# Mutating a helical minibinder against a PilZ domain-containing protein

The target is a PilZ domain-containing protein from Pontibacterium, and the sequence used may represent just one of its domains. The site spans a stretch of strand, adjoining loops and one face of a helix.

Target sequence: MIEFQYEYESGRRAYRHDVVDSDGFRLTVAGHVCEAVNLSENGVAYRAVGPMGEDLKPAELEFSLDGVPISVCCNLQCVRVDAGIHCCTFTAMSERQHLMLSRFIMQCQKAYIRRERGVR

Starting binder, 71 residues: SAEARRELVRRLQRLLDALDEGGGAAEYREWRDQYLRNSRGNPELQELYRKMMNFLRETYGDSPVIRAANQ

All structures and binding effects described here are computed, not measured in a laboratory.

In the starting complex, helix 1 of the binder lies against target strand residues Pro69 and Ser71. Helix 3 reaches from target Leu65, Val68 and Ile70 across to Arg96, Met100 and Arg103 on the target helix. Each variant is made from, and compared with, the best design so far, called the reference.

(1) Against the target, Gln13→Asp makes for a worse predicted binder. In helix 1, Gln13 rests on target Ser71 and hydrogen-bonds to its backbone, whereas the variant has no reliable pose. Aspartate's side chain cannot donate a hydrogen bond, and its charge may be unwelcome beside backbone carbonyls.

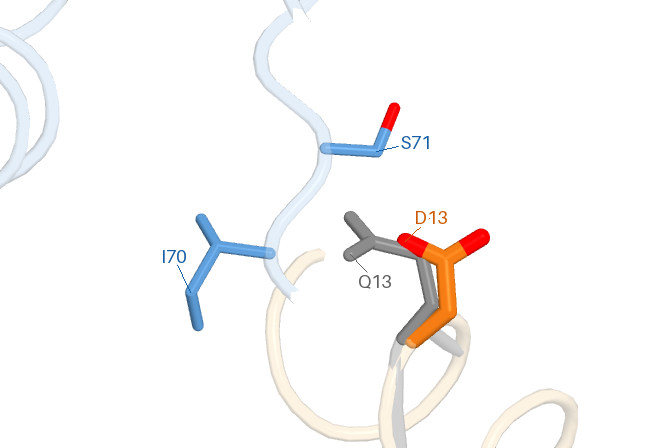
Gln13→Asp overlaid on the reference pose near target Ile70 and Ser71, with the old side chain gray, the new one orange and target residues blue. These views use one predicted model apiece and draw its polar contacts as dashes; only those that persist from model to model count as bonds in the text.

(2) Predicted affinity after Asp20→Pro is reduced. Asp20, in helix 1, only grazes target Ser94, Arg96 and Gln97, yet with proline the binder cannot be placed with confidence. Losing a negative charge near Arg96, or disturbing the helix here, could be responsible.

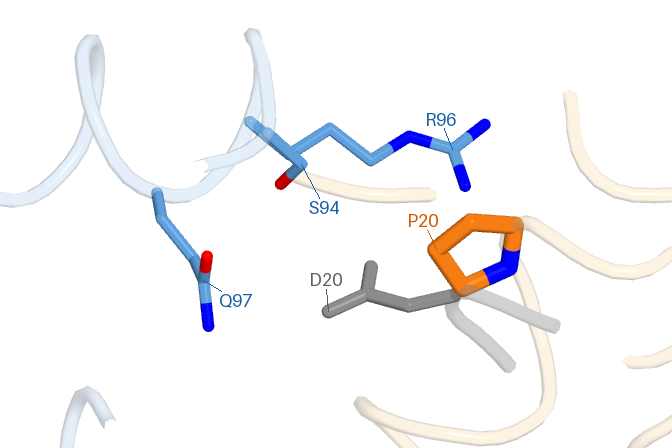
Asp20→Pro beside target Ser94, Arg96 and Gln97.

(3) For the Asp62→Tyr variant, the computed affinity declines. Binder Asp62 sits in a loop, in marginal contact with target Arg96, and tyrosine leaves the pose uncertain. A neutral ring presumably forfeits the carboxylate's attraction to that arginine.

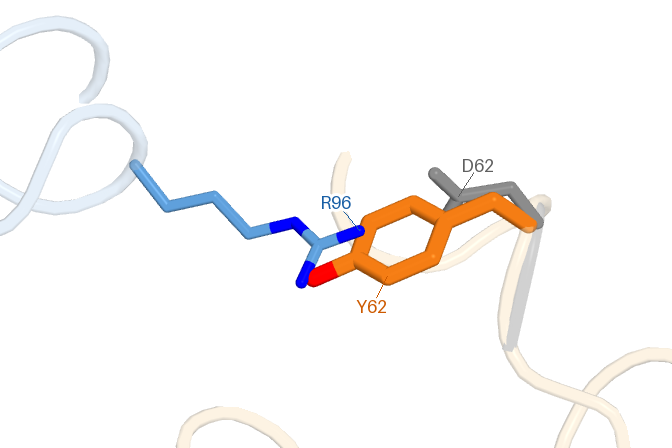
Asp62→Tyr overlaid on the reference pose near target Arg96.

(4) Gln13→Tyr is expected to leave the binder holding the target less tightly. The model no longer settles on a pose, so nothing dependable replaces the glutamine's bond to target Ser71. The rigid ring may be too large to fit against the strand.

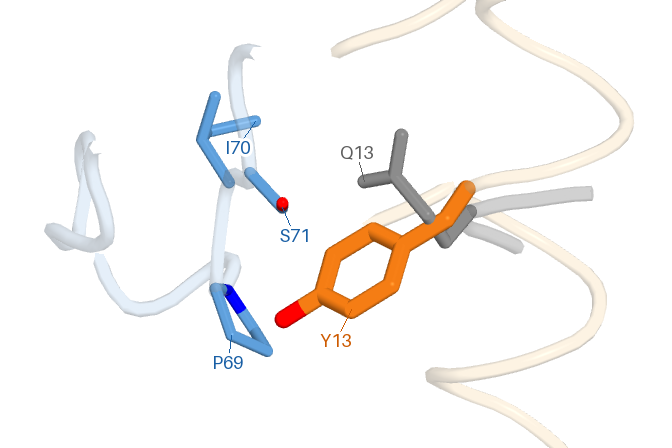
Gln13→Tyr beside target Pro69, Ile70 and Ser71.

(5) Gln13→Val makes for a poorer binder in the prediction, again without a trustworthy pose. Valine is compact but has no polar group to offer the backbone of target Ser71, which suggests that small size alone is insufficient.

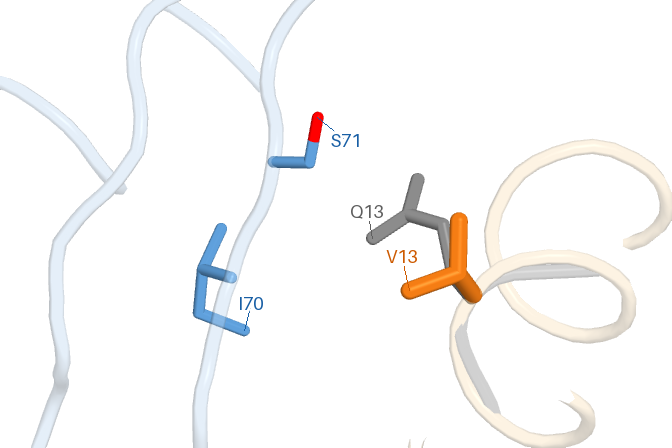
Gln13→Val overlaid on the reference pose near target Ile70 and Ser71.

(6) Modelled affinity after Leu16→Ala is lower, and the binder's placement becomes doubtful. Leu16, in helix 1, merely brushes target Ile70, which hardly explains the loss. The leucine may also support the binder's own helical packing.

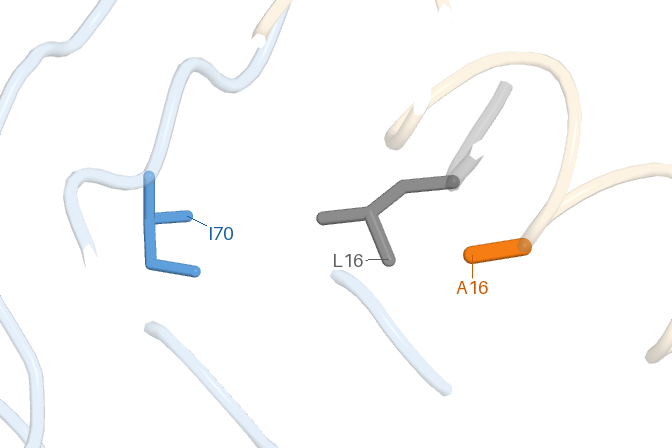
Leu16→Ala beside target Ile70.

(7) For the Phe55→Asn variant, predicted affinity falls. Phe55 projects from helix 3 onto target Leu65, Ile70 and Met100, a hydrophobic patch joining strand and helix. Asparagine yields no convincing pose, probably because a small polar amide covers that patch poorly.

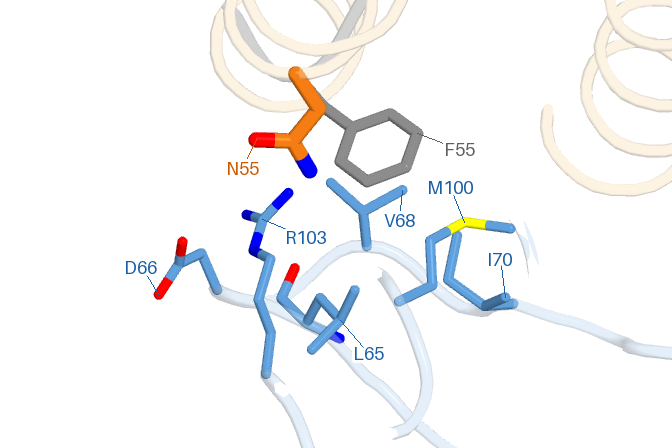
Phe55→Asn overlaid on the reference pose near target Leu65, Asp66, Val68, Ile70, Met100 and Arg103.

(8) Phe55→Thr probably loosens binding, according to the model, and leaves the pose unresolved. Threonine has a methyl group, but seems too short to span target Leu65, Ile70 and Met100 as the ring does.

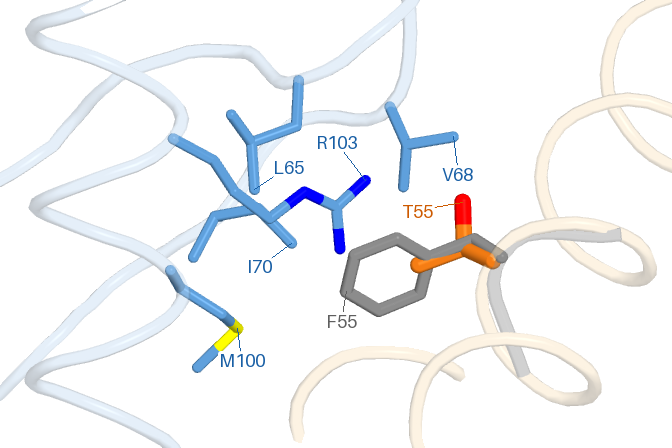
Phe55→Thr overlaid on the reference pose near target Leu65, Val68, Ile70, Met100 and Arg103.

(9) Against the target, Phe55→Ser gives a weaker predicted binder. Serine offers almost no nonpolar surface in place of the ring, and no firm pose emerges. All three replacements are both smaller and more polar than phenylalanine, so the two effects cannot be separated.

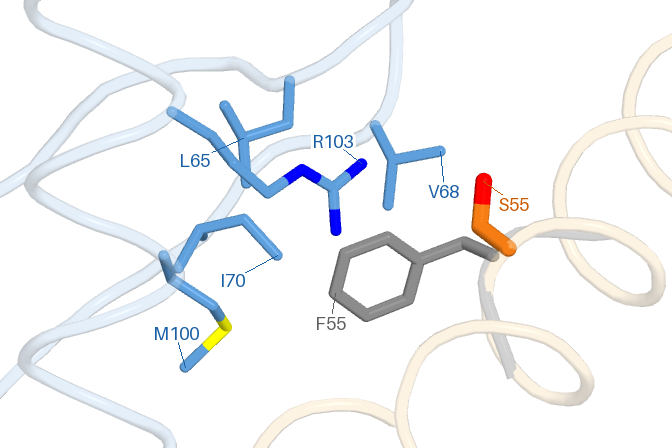
Phe55→Ser overlaid on the reference pose near target Leu65, Val68, Ile70, Met100 and Arg103.

(10) Predicted affinity after Gln13→Asn is greatly improved. Where glutamine contacts target Ser71, asparagine hydrogen-bonds to the backbones of both Pro69 and Ser71 and packs against Ile70 and Ser71. One methylene shorter, it appears to set its amide at the right distance to pair with the strand. An amide both donates and accepts hydrogen bonds, and aspartate, tyrosine and valine all lack one. This variant becomes the reference.

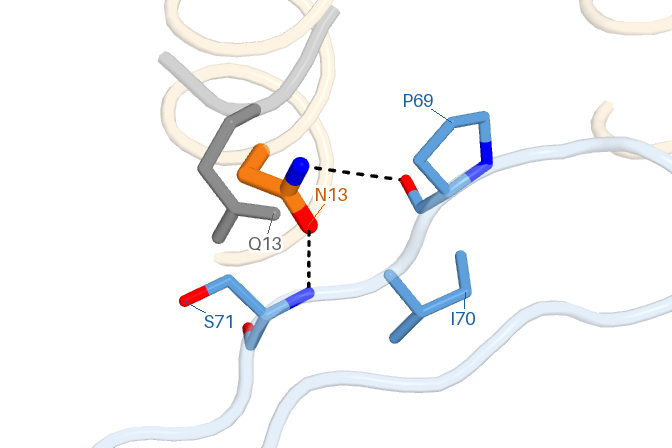
Gln13→Asn beside target Pro69, Ile70 and Ser71.

(11) For the Leu12→Phe variant, computed affinity holds roughly steady. Leu12, in helix 1, skims target Val68 and Pro69, while phenylalanine packs against Val68. Elsewhere, binder Thr59 loses its hydrogen bond to target Arg103, and binder Asp62 loses a salt bridge that the reference makes with Arg96. The gain and losses may cancel, and Leu12 is retained.

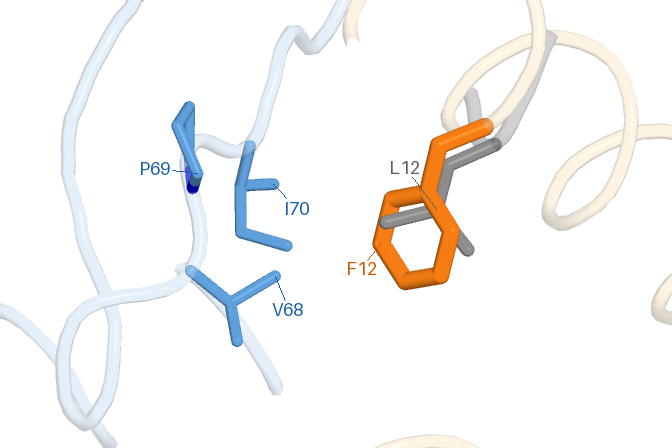
Leu12→Phe beside target Val68, Pro69 and Ile70.

(12) Thr59→Asn is predicted to leave the binder less tightly bound. Either residue at this helix 3 position makes a backbone hydrogen bond to target Arg96 and a hydrogen bond to Arg103. The variant even adds packing between binder Tyr60 and target Met100, so the contacts do not account for the decline.

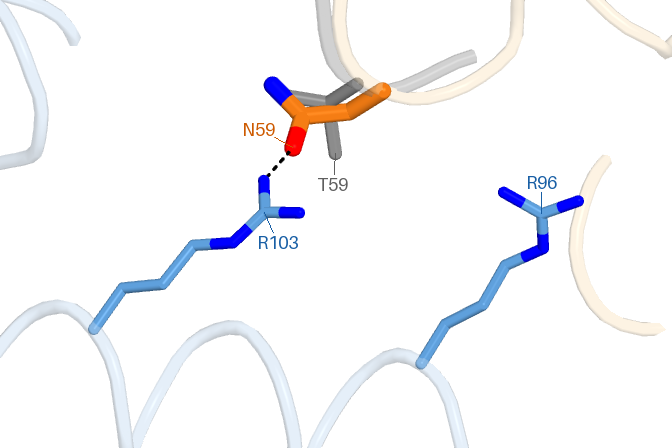
Thr59→Asn beside target Arg96 and Arg103.

(13) Met52→Phe makes for a far worse predicted binder. Met52, in helix 3, lies against target Val68, but the variant has no dependable pose. Both side chains are hydrophobic, so shape is the likelier cause: flexible methionine may fit where a rigid ring cannot.

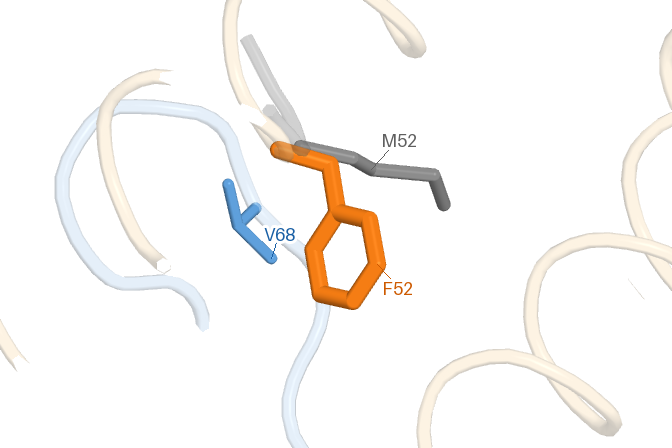
Met52→Phe beside target Val68.

(14) Modelled affinity after Asp17→Pro is much higher. Asp17, in helix 1, has only a glancing contact with target Gln97, and proline makes no persistent contact, so the gain has no direct explanation at the interface. Proline might reshape the helix favorably, or removing the charge might help. Its opposite effect at position 20 suggests that location matters. The new reference carries Gln13→Asn/Asp17→Pro.

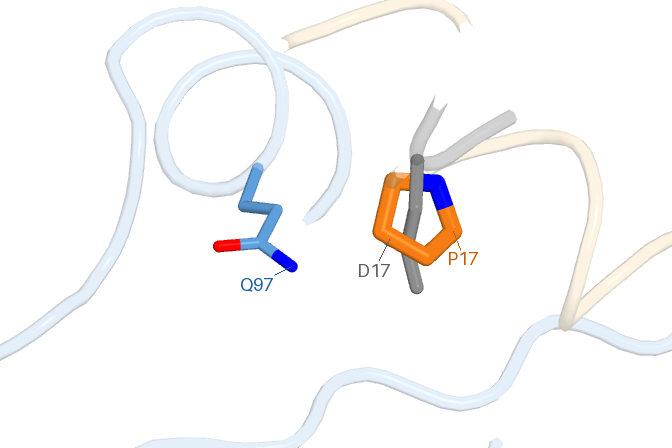
Asp17→Pro beside target Gln97.

(15) For the Leu12→Tyr variant, predicted affinity declines sharply. Tyrosine turns the leucine's light touch on target Val68 and Pro69 into packing on Val68, much as phenylalanine does, so that contact does not explain the difference. The hydroxyl may be poorly accommodated, although the reference also now contains Pro17, which clouds the comparison.

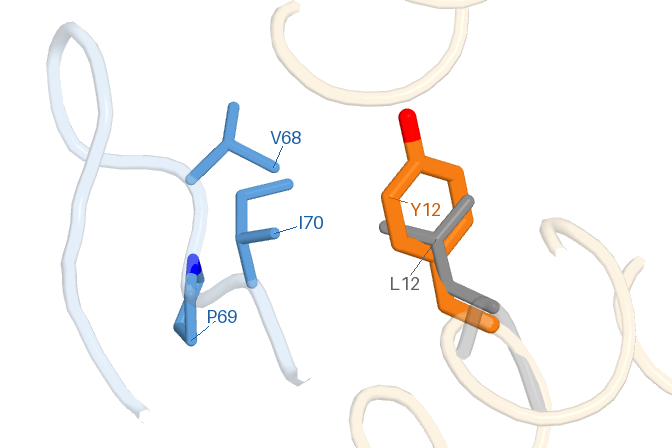
Leu12→Tyr beside target Val68, Pro69 and Ile70.

(16) Val9→Leu is expected to leave binding far weaker. Both residues pack against target Pro69 from helix 1, but with leucine, binder Asn13 loses its hydrogen bond to the Pro69 backbone. The longer side chain plausibly holds the helix away from the strand, at the expense of the amide one turn along.

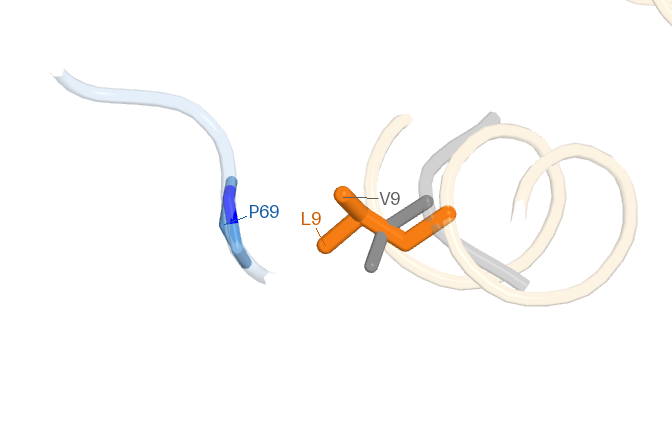
Val9→Leu beside target Pro69.

The best design overall is Gln13→Asn/Asp17→Pro, which has a confidently modelled interface and is predicted to bind far better than the starting design.

Final sequence: SAEARRELVRRLNRLLPALDEGGGAAEYREWRDQYLRNSRGNPELQELYRKMMNFLRETYGDSPVIRAANQ

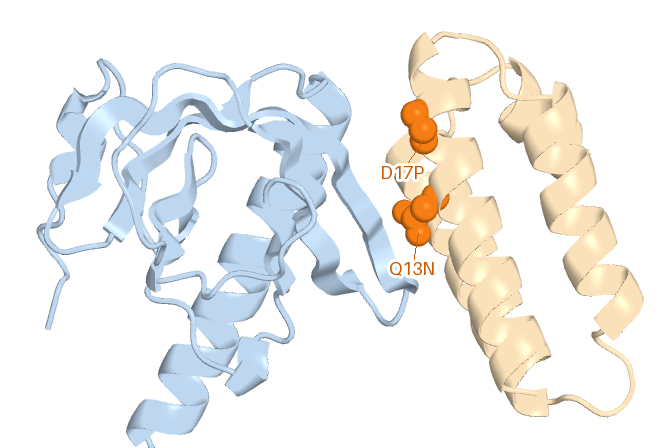
The final complex, with the target pale blue, the binder pale orange and the side chains that differ from the start as orange spheres.

Along the target strand, the predictions favor a short, neutral amide at binder position 13, bonded to the backbones of Pro69 and Ser71, with a compact valine at position 9 against Pro69. On the hydrophobic patch they favor a large nonpolar side chain, Phe55, which in the final design covers target Val68, Ile70 and Met100, with flexible Met52 beside it on Val68.

Around the target's arginines, the predictions favor acidic and polar partners. In the final model, binder Asp20 and Asp62 form salt bridges with Arg96, and Asp20 also hydrogen-bonds to Ser94. Binder Thr59 bonds to both Arg96 and Arg103, while Tyr60 packs on Arg96. Proline at position 17 and leucine at 16 are also preferred, for reasons the contacts leave open.

The predictions disfavor aspartate, valine or tyrosine at 13, small polar residues at 55, asparagine at 59, and proline or tyrosine in place of Asp20 and Asp62, respectively. They also discourage added bulk near target Val68 and Pro69, where enlarging binder residue 9, 12 or 52 is at best neutral.